Researcher: How does a binder cover exposed hydrophobic side chains while satisfying the charges beside them? That is the problem at this site on a Mammaliicoccus HTH hxlR-type domain-containing protein.

The target is: MLYMKRGNVMRPINEEKVIHNLGQLGDNYGLLVLAKLSNKEQEQRIILSELEHYNQHMIKQSLELLVENQFLQVRIEEIMPPNIYYKLTEQGALLIPVLEQIEALKI

The starting 92-residue minibinder is: SGDRERELRRYRAEAERTLAWWAEPARAGRDLGVPRPFFGRIVRRAAEIFIRAADGDESEYRRRLREILREARSEELRAALEGVLEILEAAS

This is the structural model for those sequences.
Amino acid sequence: MLYMKRGNVMRPINEEKVIHNLGQLGDNYGLLVLAKLSNKEQEQRIILSELEHYNQHMIKQSLELLVENQFLQVRIEEIMPPNIYYKLTEQGALLIPVLEQIEALKI
Amino acid sequence: SGDRERELRRYRAEAERTLAWWAEPARAGRDLGVPRPFFGRIVRRAAEIFIRAADGDESEYRRRLREILREARSEELRAALEGVLEILEAAS
Repeated sequence: MLYMKRGNVMRPINEEKVIHNLGQLGDNYGLLVLAKLSNKEQEQRIILSELEHYNQHMIKQSLELLVENQFLQVRIEEIMPPNIYYKLTEQGALLIPVLEQIEALKI
Repeated sequence: SGDRERELRRYRAEAERTLAWWAEPARAGRDLGVPRPFFGRIVRRAAEIFIRAADGDESEYRRRLREILREARSEELRAALEGVLEILEAAS
């Protein structure tokens, strides 16, 4: 069991839980997608356009994985072609402060 | 009547948009990008559109769908095309 200092309080981190939760995010594309989303709905076309420099297949796979693991919710309008919308769940929103801390790292 | 004629025109327009939506990714070797939970609903909706647009003779839509299928490389797109064709053939 690893010990982490958090302010002046030392408590163990459950490494199995951390490893499990990180695995639910998939790869770096998962974090990239989460960084582009909020608690408001966003259309898939716009998400893909904003991430046009990345592999589009990998972005789509990440969207699917994040929905499957309950970080995103998805809604569809069944016109043809369909309109597809995503937004963060409450679970997904918990990751935003974590992303901000990662962004702030000076390594 | 006028209502039926407007409805038929609407379905035919939607059928053409669906064919165009599938033909471009087929040529490019890309997926449609339909979220997995909605895949079956999209396939059934597309089939309904083609059946309604055909108004009794689906043969031309089957032909055009098979042309797209010959070019499609994505497993997702091929499954969608095969699913629609299966429904159309069962309805004929």

Modeller: All structures and outcomes here are computed predictions, untested by experiment. Initially, the binder's first two helices surround the target's M80 loop and reach its V74 and I76 strand. Each round changes the working design, the best binder so far.

Researcher: In the binder's loop, G33 makes a backbone hydrogen bond to target Q44, and V34 grazes target E64 and I84. How would binding shift with G33D and V34I?

Modeller: It is predicted to strengthen greatly, so both enter the working design. D33 keeps the hydrogen bond and adds a salt bridge to target K60, while I34 grazes I84. Binder R36 also pairs with E64. The new charge pairs probably help, though neither change is isolated.

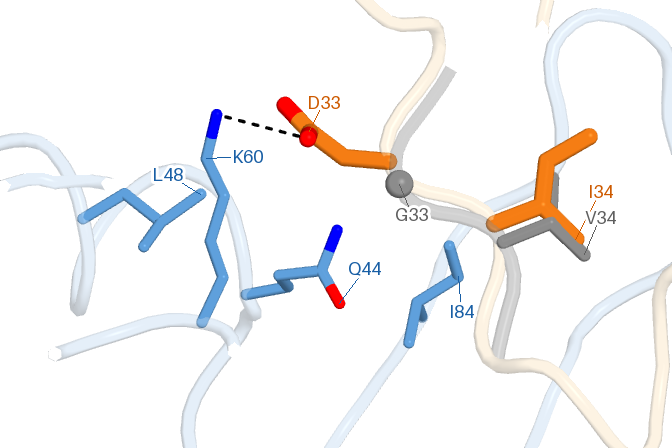
G33D and V34I, with old side chains gray, new ones orange, and target Q44, L48, K60 and I84 blue. Dashes in these pictures mark polar contacts in a single prediction; the text counts only contacts that most of the models share.

Researcher: Binder R10 and A28, in helix 1, have no lasting target contact. What is the consequence of R10E with A28G?

Modeller: Predicted binding is essentially unaltered, and the working design stays. Neither new residue engages the target, although binder F38 gains contact with target R75.

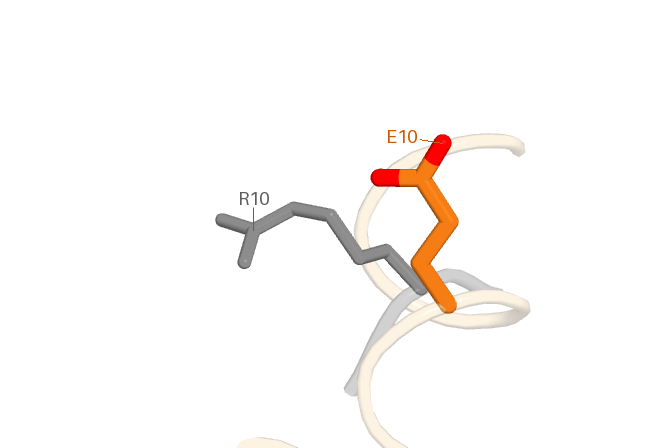
R10E, with no target residue close enough to draw.

Researcher: Binder E14 brushes target I79 and M80, R17 hydrogen-bonds to M80's backbone, and R36 pairs with target E64. Do E14Q, R17P and R36M make a stronger, weaker or unchanged binder?

Modeller: Weaker, by prediction. Q14 and P17 only skim the target loop, and M36 disengages. Losing both arginine interactions may explain it, and proline could also distort helix 1.

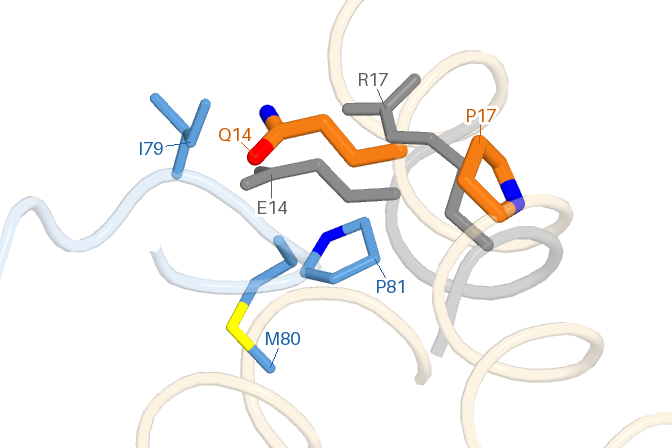
E14Q and R17P beside target I79, M80 and P81.

Researcher: Binder W22 in helix 1 and G40 in helix 2 lack stable target contacts. Gain, loss or no change from W22F with G40P?

Modeller: A predicted loss. Neither replacement engages the target, and binder E14, T18 and I34 actually gain contacts, so contacts don't explain it. Proline may strain helix 2.

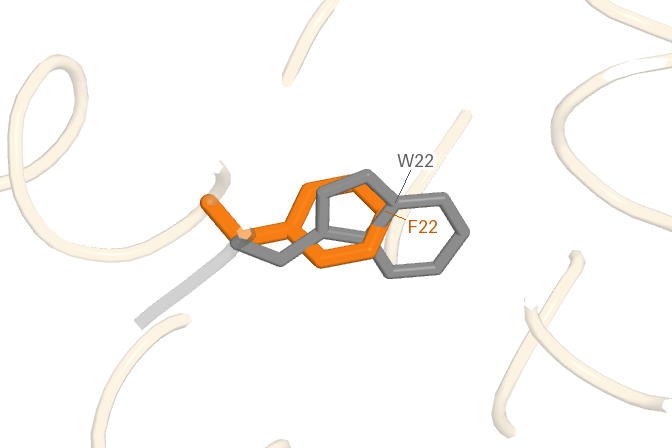
W22F, with no target residue within drawing range.

Researcher: Binder D33 holds target Q44 and K60, while E82 in helix 4 has no target partner. Would D33G with E82R strengthen the grip?

Modeller: No, the modelled grip weakens. R82 stays unengaged, and G33 keeps the backbone bond but loses K60. That suggests the aspartate's salt bridge matters.

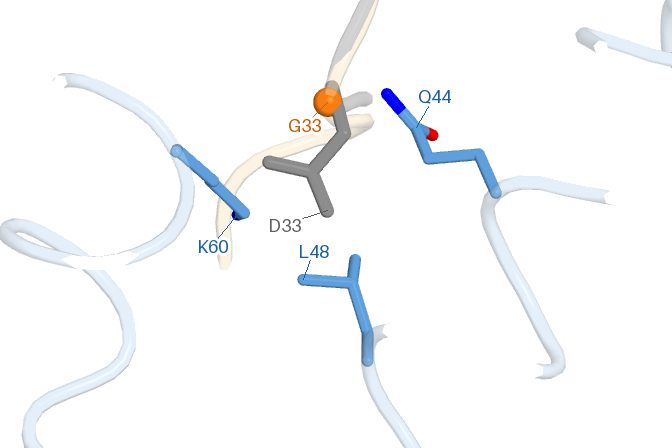
D33G near target Q44, L48 and K60.

Researcher: Binder W21 lies against target M80, P81 and P82, while V84 in helix 4 is outside the interface. Would you keep or drop W21Y with V84I?

Modeller: Drop it; predicted binding suffers badly. Y21 touches the same residues and binder I84 stays outside, but the binder's R17 hydrogen bond and R36 salt bridge disappear. Tryptophan's larger ring may seat the loop better, or V84I may disturb the fold.

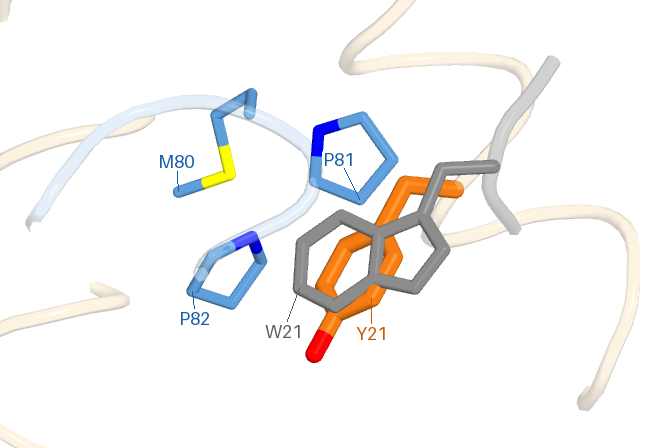
W21Y against target M80, P81 and P82.

Researcher: Neither R27 in binder helix 1 nor P37 in helix 2 touches the target consistently. How would binding respond to R27A with P37L?

Modeller: It is expected to strengthen, and both join the working design. A27 stays clear, while L37 brushes target V74. Binder R36 gains a backbone hydrogen bond to target E64, and F38 reaches target R75. Replacing proline may let these neighbours settle closer, though R27A could contribute.

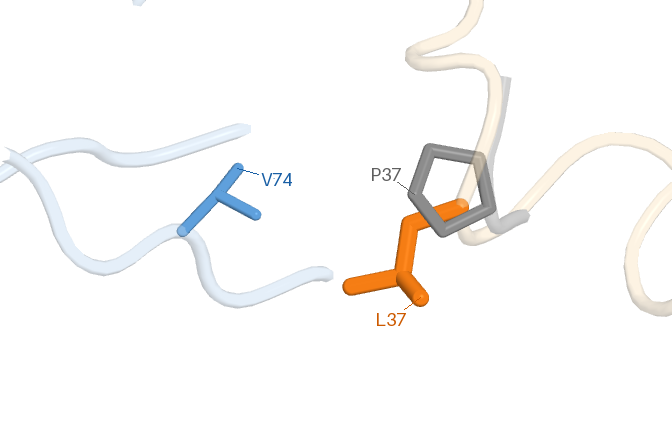
P37L beside target V74.

Researcher: In binder helix 2, F38 covers target V74, R75 and I76, while I42 meets target I76, M80 and P82. Summarise the effect of F38L with I42M.

Modeller: Sharply reduced binding is predicted. L38 loses R75, and M42 loses I76 and only skims the loop. Both remain hydrophobic, so shape probably matters here.

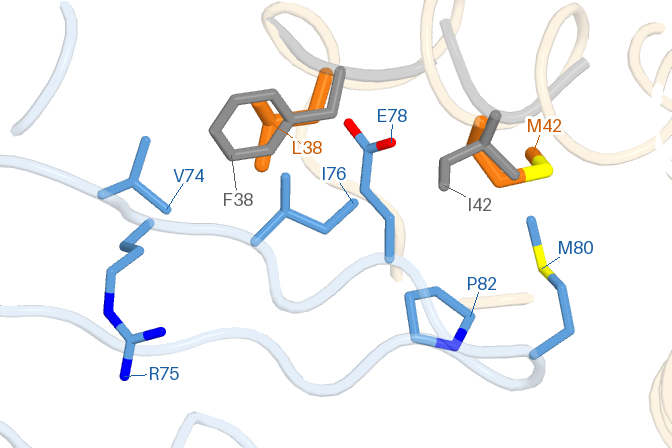
F38L and I42M with target V74, R75, I76, E78, M80 and P82.

Researcher: Binder R17 and W21 hold the target's M80 loop, and D33 holds its Q44 and K60. Where do R17Y, W21N and D33E together fall: stronger, weaker or unchanged?

Modeller: Far weaker, in the prediction. No reliable bound arrangement emerges, so the new contacts are unknown. Disturbing three anchors together may be too much.

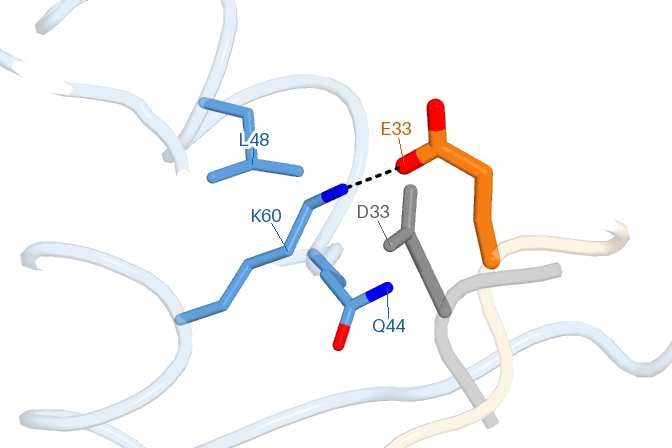
D33E with target Q44, L48 and K60.

Researcher: Binder T18 in helix 1 grazes target M80, and D33 pairs with target K60. Is T18W with D33Y a gain, a loss or neither?

Modeller: A computed loss. W18 meets target M80 and P82, while Y33 touches target Q44, L48 and K60 and hydrogen-bonds to E64. Binder D31 takes over the K60 salt bridge, but binder I42 and I49 lose M80. The bulky rings may displace better packing.

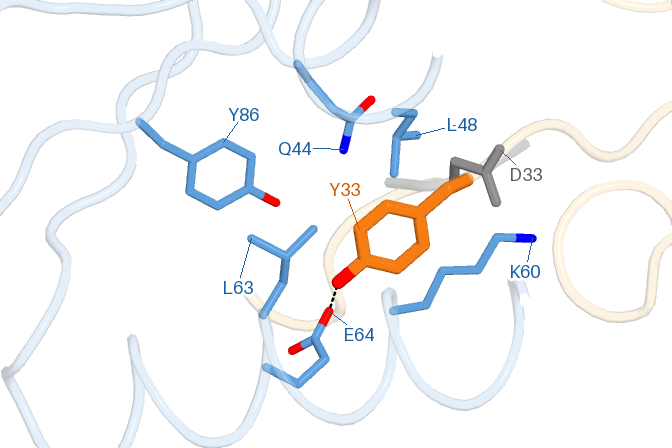
D33Y among target Q44, L48, K60, L63, E64 and Y86.

Researcher: With binder T18 skimming target M80, D33 holding Q44 and K60, and F38 covering the target strand, would T18Y, D33A and F38Q tighten the grip?

Modeller: No, it is predicted to loosen greatly, with no dependable placement of the binder. Removing both a charge partner and the strand's aromatic cover is a plausible cause.

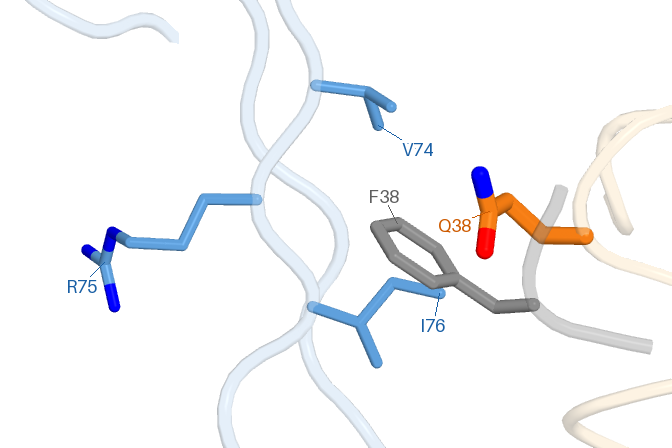
F38Q with target V74, R75 and I76.

Researcher: Binder I34 lightly touches target E64 and I84, and R36 rests against E64, bonding through its backbone. Keep or drop I34V with R36D?

Modeller: Drop it; modelled binding falls steeply. V34 loses its light contacts. D36 retains the backbone bond but puts negative charge beside E64, so repulsion is a likely contributor.

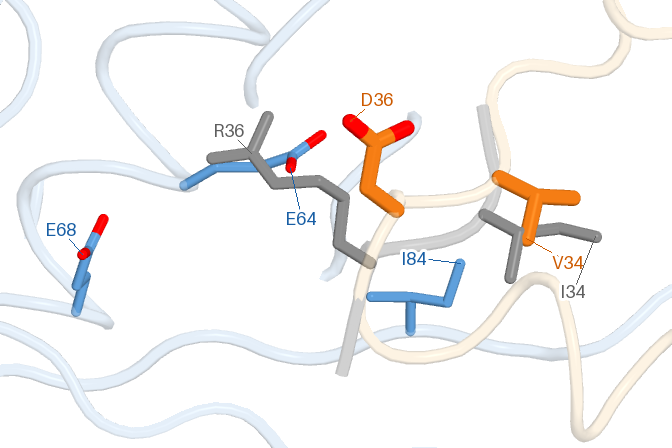
R36D and I34V near target E64, E68 and I84.

Researcher: Binder P25 and A28 in helix 1 and E86 in helix 4 make no persistent target contact. Which way would P25A, A28G and E86A move binding?

Modeller: It is predicted to strengthen, and the working design takes all three. None engages the target, so contacts offer no explanation. Replacing proline might steady helix 1, but that change is not isolated.

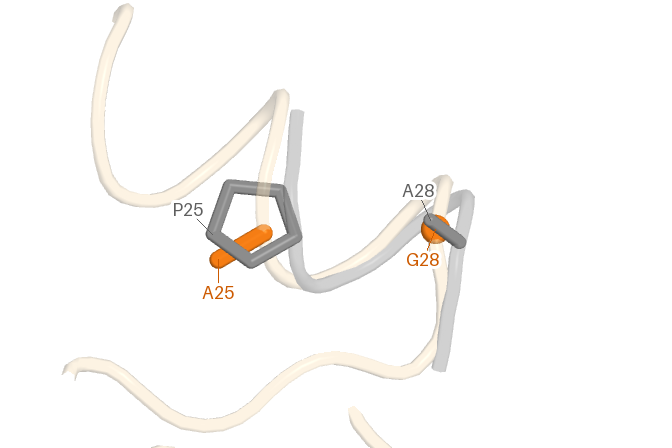
P25A and A28G, with no target residue near enough to show.

Researcher: Binder R17 bonds to target M80's backbone, and D33 holds target Q44 and K60. What follows from R17D with D33V?

Modeller: Greatly reduced binding, as modelled. D17 merely brushes M80. V33 keeps the Q44 bond and touches target L48 and K60, while binder E76 pairs with K60 instead. These contacts apparently cannot replace the original polar interactions.

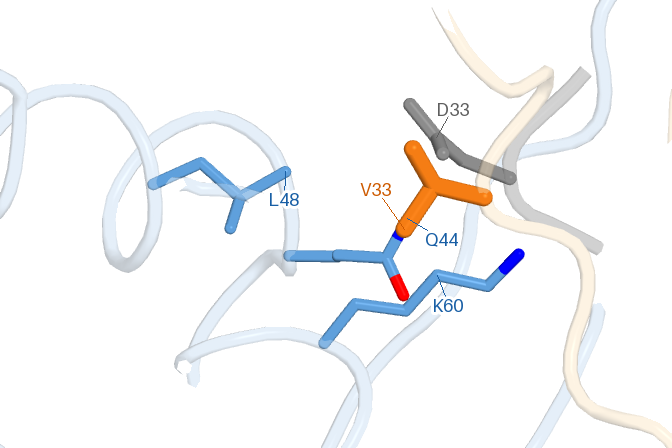
D33V beside target Q44, L48 and K60.

Researcher: Binder D33 pairs with target K60, and I42 nestles against target I76, M80 and P82. Would you class D33G with I42L as stronger, weaker or unchanged?

Modeller: A weaker binder is predicted. G33 loses K60 and L42 loses I76, although binder I34 gains target P82. Either loss could matter, and D33G has already appeared in a weaker variant, so leucine's share is uncertain.

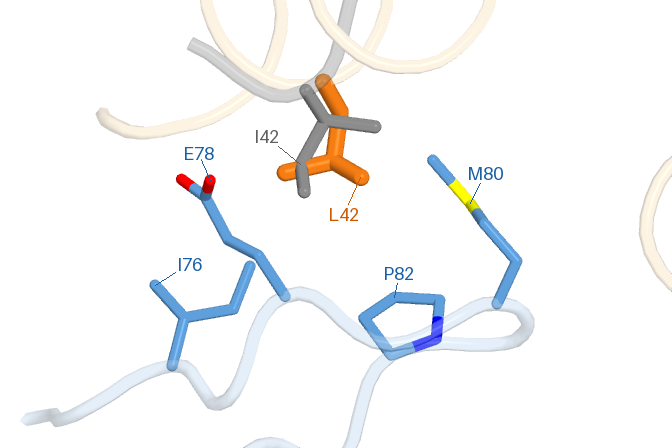
I42L among target I76, E78, M80 and P82.

Researcher: Binder W21 covers the target's M80 loop, and R41 in helix 2 forms a salt bridge with target E78. Gain, loss or no change from W21I with R41M?

Modeller: A large predicted loss, with no convincing bound structure. Giving up the broad ring and the charge pair together probably undermines the fit.

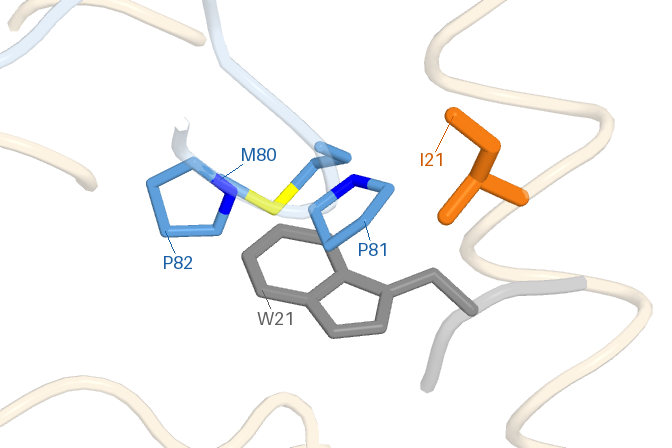
W21I with target M80, P81 and P82.

Researcher: Which design comes out best?

Modeller: The one carrying P25A, R27A, A28G, G33D, V34I, P37L and E86A. It is predicted to bind far better than the start, with a confidently modelled interface.

Its sequence is: SGDRERELRRYRAEAERTLAWWAEAAAGGRDLDIPRLFFGRIVRRAAEIFIRAADGDESEYRRRLREILREARSEELRAALEGVLAILEAAS

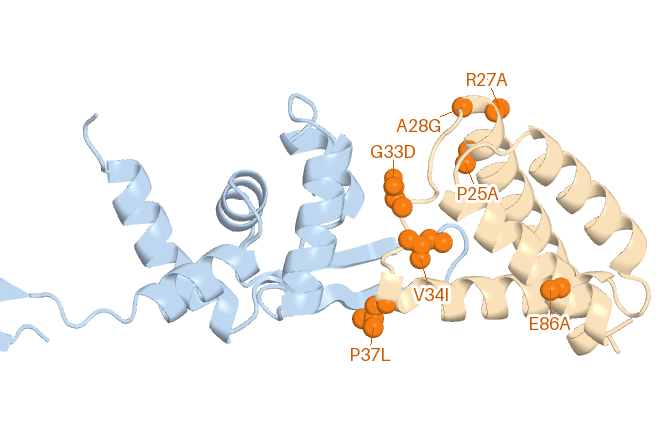
The whole final complex, with the target pale blue, the binder pale orange and side chains that differ from the start as orange spheres.

Researcher: What does this target want from a binder?

Modeller: The predictions favor a closely fitted hydrophobic centre. Binder W21 lays a broad ring over target M80, P81 and P82, F38 covers the target's V74 to I76 strand, and branched I42 spans strand and loop. Binder E14, R45 and I49 help enclose M80.

Around that centre, they favor complementary polar groups: binder D33 for target K60, R36 for target E64, R41 for target E78, and R17 for target M80's backbone. They argue against smaller or reshaped hydrophobic anchors, negative charge facing target E64, losing the aspartate at binder position 33, and proline in the interface helices. Because the changes come in groups, each single-position preference remains an inference.